Fitting a nanobody to the acidic face of a DUF4259 protein

The target was a DUF4259 domain-containing protein from Planctomycetes bacterium Pan216, possibly just one domain of it.

Target sequence: MGTWGVENFENDDALDWVLDLEKAKDESVLVEAFDQFEKGDEEDPAGAGDCALAAAEVVAALKGNPPEDCPEEVSTWIKGRPAPPTAIVEQARRVTQQILEKSETRDLWAESEYFDAWQKTIGDLLQRLE

The binder was a 119-residue nanobody, numbered here sequentially along its chain rather than by an antibody scheme.

Starting sequence: QVQLVESGGGLVQAGGSLRLSCAASGIISRIYRMGWYRQAPGKERELVAGIYRRSGRTYYADSVKGRFTISRDNAKNTVYLQMNSLKPEDTAVYYCAAAERGPLGKEYWGQGTQVTVSS

Here is the predicted structure of the unmutated complex.
Amino acid sequence: MGTWGVENFENDDALDWVLDLEKAKDESVLVEAFDQFEKGDEEDPAGAGDCALAAAEVVAALKGNPPEDCPEEVSTWIKGRPAPPTAIVEQARRVTQQILEKSETRDLWAESEYFDAWQKTIGDLLQRLE
Amino acid sequence: QVQLVESGGGLVQAGGSLRLSCAASGIISRIYRMGWYRQAPGKERELVAGIYRRSGRTYYADSVKGRFTISRDNAKNTVYLQMNSLKPEDTAVYYCAAAERGPLGKEYWGQGTQVTVSS
Repeated sequence: MGTWGVENFENDDALDWVLDLEKAKDESVLVEAFDQFEKGDEEDPAGAGDCALAAAEVVAALKGNPPEDCPEEVSTWIKGRPAPPTAIVEQARRVTQQILEKSETRDLWAESEYFDAWQKTIGDLLQRLE
Repeated sequence: QVQLVESGGGLVQAGGSLRLSCAASGIISRIYRMGWYRQAPGKERELVAGIYRRSGRTYYADSVKGRFTISRDNAKNTVYLQMNSLKPEDTAVYYCAAAERGPLGKEYWGQGTQVTVSS
């Protein structure tokens, strides 16, 4: 099973994307994830949503507001890096809000008994991005 | 709904090669990985190889690593398994599988294709 919880790093798309984060020299890897989701372009819209939510979690963590179970690889990448530019925080919030309101990622969760818990997870991320 | 159709199985001598194909059709937009499993008589179905749709990263069972290669052709929604240096213990029915992302984790299976490796 490629998804094992409602948190934004509890799926294979997110953890596979973290492998790309580990190689990244700067925040462009975050913007790329947001841009890929915002293009609306897809063979793989739910995967783009999963990667964008992982990137938004990294933005929140760079602001000092990491998730409770932040992957060690993300924590390591963040060390010594500056707070994210306002434009990136705004993009992360915009993308996260759009995923919550209308996305293939949302539709997959809405088919399950975990939808309310997932919505709470995304709402928490939005708060941590303020 | 997703349908998977395997092809390319057959009889081959040890040391030989075969290439399996798996064509996917239907609503494939939720599929995040595809792969191959095999089942020999009296044994449980086991993983052979898989590929993640988004990243293209691949993974293999230890028993086939270095001999088998999984690949994809996104335009055809097809994955391939190139099997080289075949051994009699590779004899099995090979099944294509696809998995949906999300909490429900739906899986789809082909009907299987027989691979027989003679000594």

The site was rich in acids. It included the target's N-terminus (M1 to W4), a helical stretch bearing D12, D13, D16 and D20, a loop bearing D41, E43 and D44, and a patch around L108. All structures and binding outcomes here were computed, and none was measured.

The starting binder reached this surface with all three complementarity-determining regions (CDRs). It served as the first reference, meaning the best design so far, from which each variant was made and against which it was judged.

Against the reference, R54N + R101S was predicted to make a far poorer binder. In CDR2, R54 had formed a salt bridge with target D44 and a hydrogen bond with Q36. In CDR3, R101 had paired with target D13 and D44. The variant could not be placed reliably, plausibly because short, neutral side chains offered neither the reach nor the charge to engage these acids.

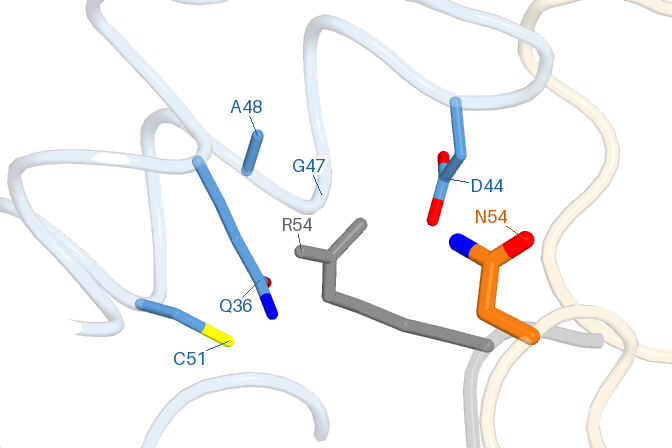
R54N near target Q36, D44, G47 and A48, with the variant laid onto the earlier pose (old side chain gray, new one orange, target residues blue). Dashes in these pictures mark polar contacts in a single prediction; some don't hold up in repeat predictions, and the text doesn't count them.

Introducing R30S + Y32D into CDR1 sharply decreased the predicted affinity. Binder R30 had paired with target E111 and rested against L108, while Y32 had lain against target G2 and D12, hydrogen bonding to the G2 backbone. No dependable binding geometry emerged. Removing a positive charge while adding a negative one near D12 probably suited this acidic surface badly.

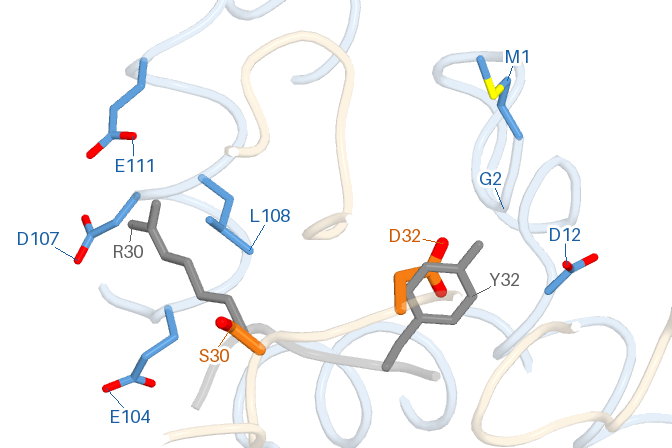
Y32D and R30S, with target G2, D12, L108 and E111.

The short version for Y52I + G102D: likely worse binding. The binder's Y52 ring had rested on target D12, whereas isoleucine only grazed D16. Binder G102 had made a backbone hydrogen bond to target T3, whereas aspartate merely brushed T3 and W4. Either lost contact could have accounted for the decline.

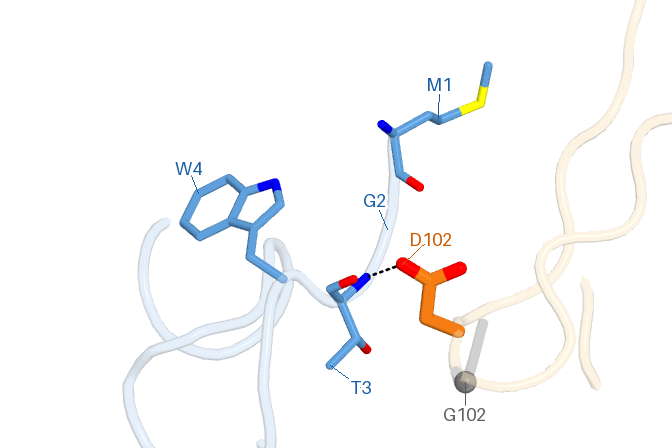
G102D beside target M1, G2, T3 and W4.

Y32Q + S55G was predicted to leave the binder much poorer than the reference. It removed the binder's Y32 ring from target G2 and D12, along with the S55 hydroxyl that had hydrogen bonded to target D16. The resulting complex was too uncertain to show whether glutamine offered anything in return.

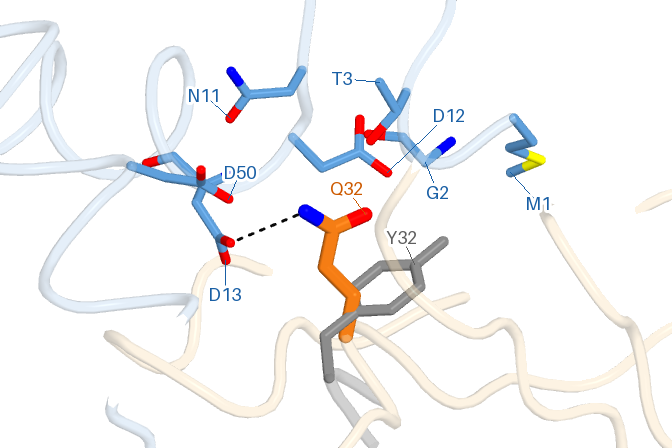
Y32Q among target G2, D12 and D13.

Introducing Y32W + R53H lowered the computed affinity. Tryptophan kept an aromatic ring at binder position 32 but lacked tyrosine's hydroxyl, and histidine was shorter than R53, which had reached the backbone of target E43. Both hydrogen bonds may have suffered, but with no trustworthy model of the complex, the cause remained open.

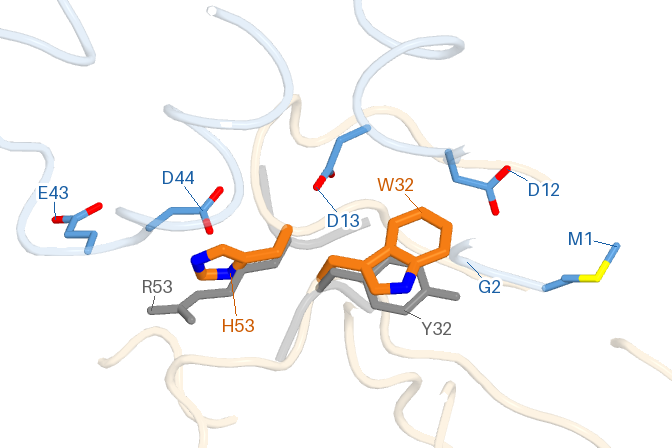
Y32W and R53H, with target G2, D12, E43 and D44.

For Y52F + R57H, the short version was likely better binding. The ring at binder position 52 shifted its contact from target D12 to D16. Binder R57 had formed a salt bridge with target D16 and touched L19; histidine lay against both and hydrogen bonded to D16 and D20. Elsewhere, binder R33 gained a salt bridge with target D12, while Y32 and R53 lost their hydrogen bonds to the target backbone. A closer fit along the helix may have outweighed those losses. Both mutations were carried into the new reference.

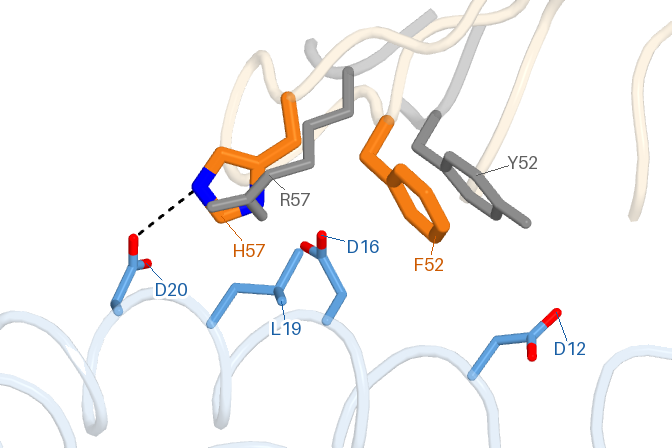
R57H and Y52F along target D12, D16, L19 and D20.

Against this reference, R33W + F52G was predicted to give a far poorer binder. Tryptophan could not reproduce the salt bridge from binder R33 to target D12, and glycine left no side chain where F52 had covered target D16. The variant found no convincing placement, perhaps because it gave up two neighbouring holds on one helix.

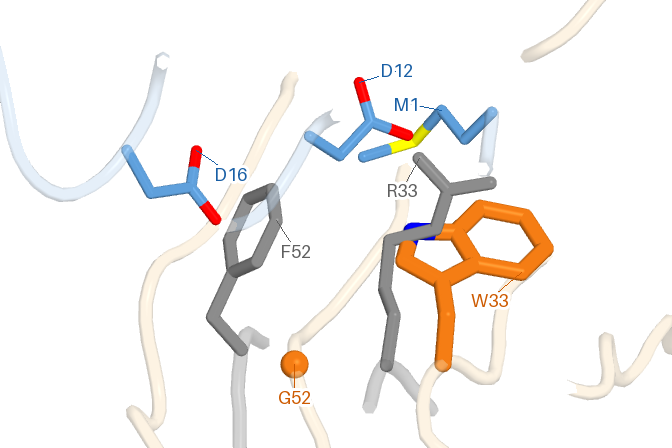
F52G and R33W, with target M1, D12 and D16.

Introducing Y32N + G102P greatly reduced the modelled affinity. Binder Y32 had been touching target G2 and D12 and hydrogen bonding to D12; asparagine bonded to D13 instead. Proline, which has no backbone NH, met target W4 and N11 but lost glycine's hydrogen bond to T3. Binder L104 also left target E111 and S112. New contacts from binder R33 and A99 to target M1 apparently did not compensate.

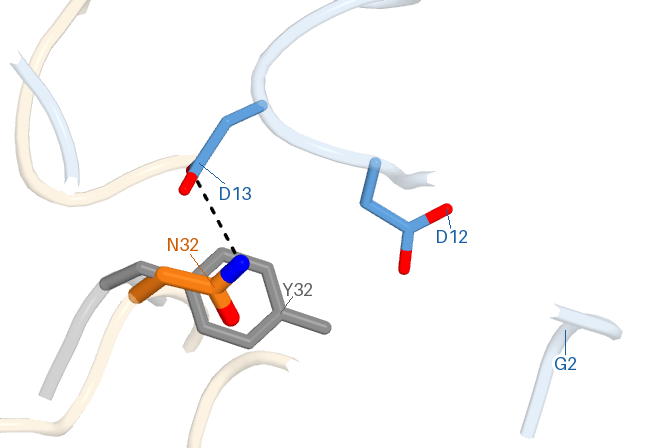
Y32N near target G2, D12 and D13.

The short version for Y32S + A99R: binding was expected to improve. Serine at binder position 32 gave up target G2 but kept both contact and a hydrogen bond with D12. Binder A99 had made no steady contact, whereas arginine formed a salt bridge with target D12 and a hydrogen bond to the M1 backbone. Binder E100 and S55 also gained hydrogen bonds through their backbones, to target G2 and D16 respectively. The smaller serine may have made room for the arginine, though neither mutation was tested alone. This variant became the reference.

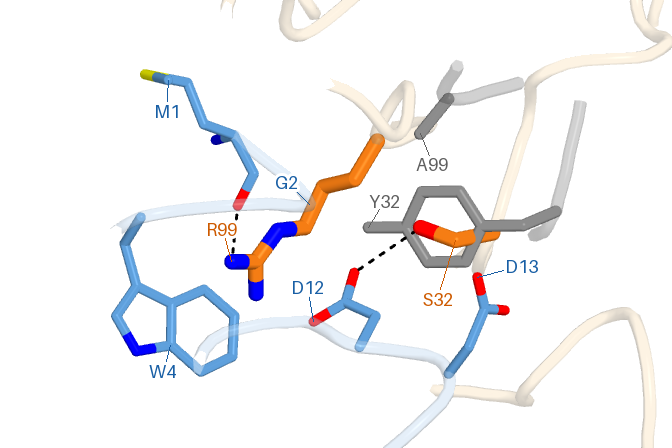
Y32S and A99R, with target M1, G2 and D12.

Compared with that reference, S55D + L104Y was predicted to be a much poorer binder. Aspartate at binder position 55 kept the backbone hydrogen bond to target D16 but lost serine's side-chain bond, and it set a negative charge close to D16 and D20. Repulsion was a likely contributor. Meanwhile, binder L104 had touched target E111 and S112, and tyrosine retained only S112.

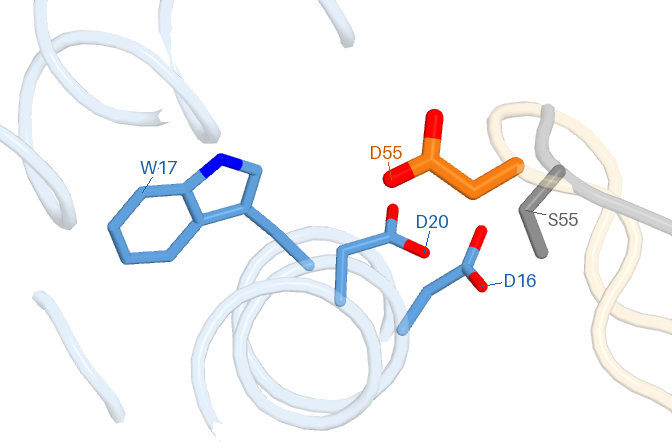
S55D beside target D16, W17 and D20.

Introducing F52T + L104F also cut the predicted affinity steeply. Binder F52 had by then spanned target D12 and D16, a surface threonine was probably too small to cover. Phenylalanine put a rigid ring where binder L104 had fitted against target E111 and S112. No reliable arrangement was found, so the new contacts were unknown.

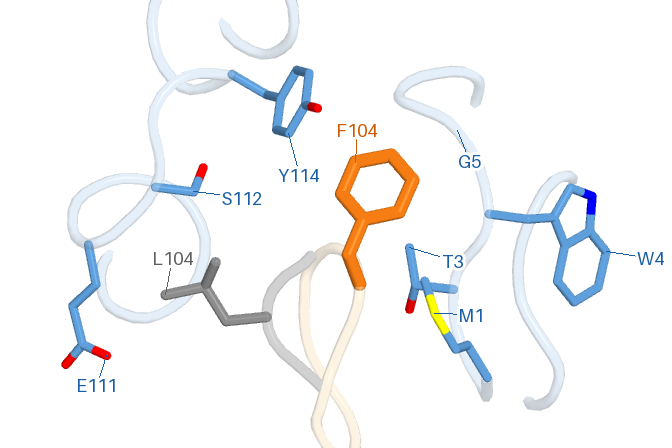
L104F near target W4, E111, S112 and Y114.

In short, R101Y + P103R likely meant far worse binding. Binder R101 had bridged target D13 and D44, and P103 had nestled against target L108, W109 and S112. The variant's position on the target was uncertain. Its net charge was unchanged, which suggested that where an arginine sat mattered, or that the compact proline was hard to replace.

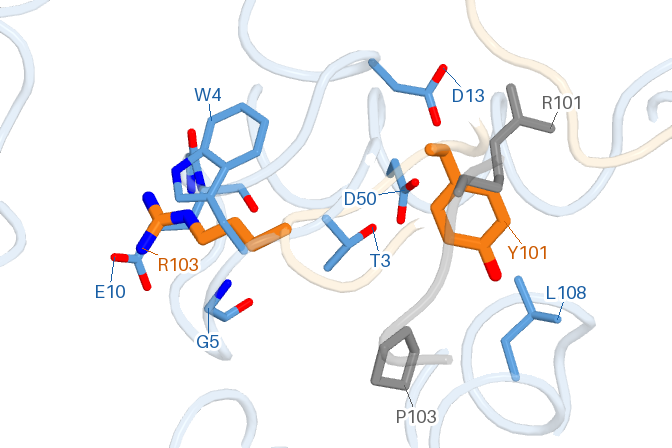
R101Y and P103R near target W4, D13, D50 and L108, with the variant laid onto the earlier pose.

Against the reference, S32Y + E100S was predicted to leave the binder far weaker. Tyrosine at binder position 32 kept the hydrogen bond to target D12 and regained contact with G2. However, serine at position 100 lost the backbone pairing that E100 had made with target G2, and binder R99 lost its bond to target M1. Tyrosine had been tolerated alongside A99, so it may have crowded R99, although E100S could equally have unsettled the loop.

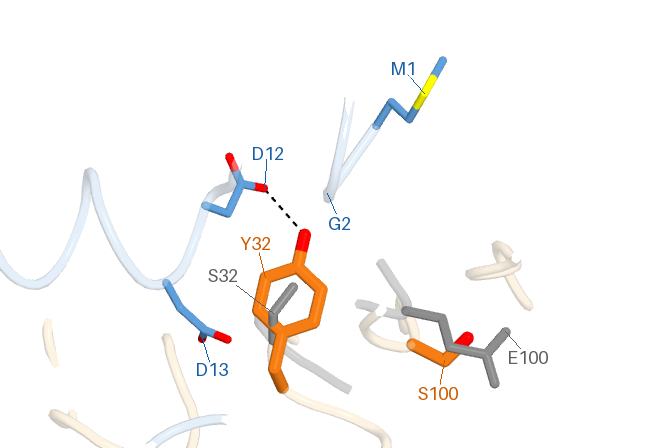
S32Y and E100S, with target M1, G2, D12 and D13.

Introducing S32T + S55Y increased the predicted affinity. Threonine preserved the contacts of binder S32 with target D12. Tyrosine at binder position 55 gave up serine's side-chain hydrogen bond to target D16, kept the backbone one, and spread across D16, W17, D20 and C51. Binder R54 also gained a backbone hydrogen bond to target D16. The broad, uncharged ring was the more obvious explanation, though its effect was not isolated. Both mutations joined the reference.

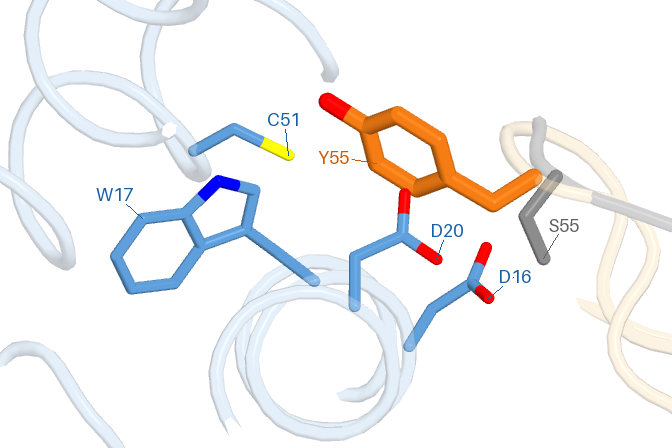
S55Y against target D16, W17, D20 and C51.

The short version for R54D + L104Y: likely much worse binding. Binder R54 had formed salt bridges with target D41 and D44 and lain against G47 and A48, so aspartate presumably turned attraction into repulsion. Tyrosine again displaced the binder leucine that had touched target E111 and S112. The variant could not be positioned with confidence.

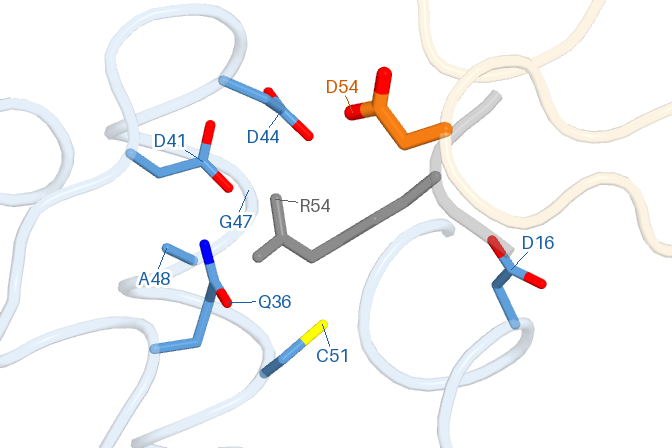
R54D near target D41, D44, G47 and A48, with the variant laid onto the earlier pose.

The best design overall differed from the start by Y32T + Y52F + S55Y + R57H + A99R. It was predicted to bind far better than the starting nanobody, and its interface was modelled with confidence.

Final sequence: QVQLVESGGGLVQAGGSLRLSCAASGIISRITRMGWYRQAPGKERELVAGIFRRYGHTYYADSVKGRFTISRDNAKNTVYLQMNSLKPEDTAVYYCAARERGPLGKEYWGQGTQVTVSS

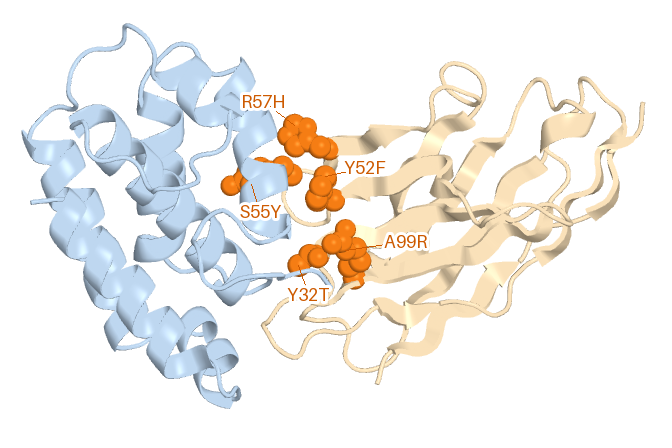
The final complex, with the target pale blue, the binder pale orange and side chains that differ from the start as orange spheres.

Because mutations came in pairs, preferences at single positions remained inferences. The predictions favored well-placed binder arginines: R33 and R99 at target D12, R54 at D41 and D44, R101 at D13, D44 and D50, and R30 at E111. Along the target's D12 to D20 helix, they favored rings at binder positions 52, 55 and 57 (phenylalanine, tyrosine and histidine), with a small hydroxyl side chain at 32 when R99 was present.

In CDR3, they favored keeping E100 and G102, whose backbones bonded to the target's N-terminus, and P103 and L104 against the patch from target L108 to S112. The changes to avoid, on these predictions, were new acids facing the target's carboxylates, loss of the arginines at 30, 33, 54 or 101, a non-aromatic residue at 52 and an aromatic one at 104.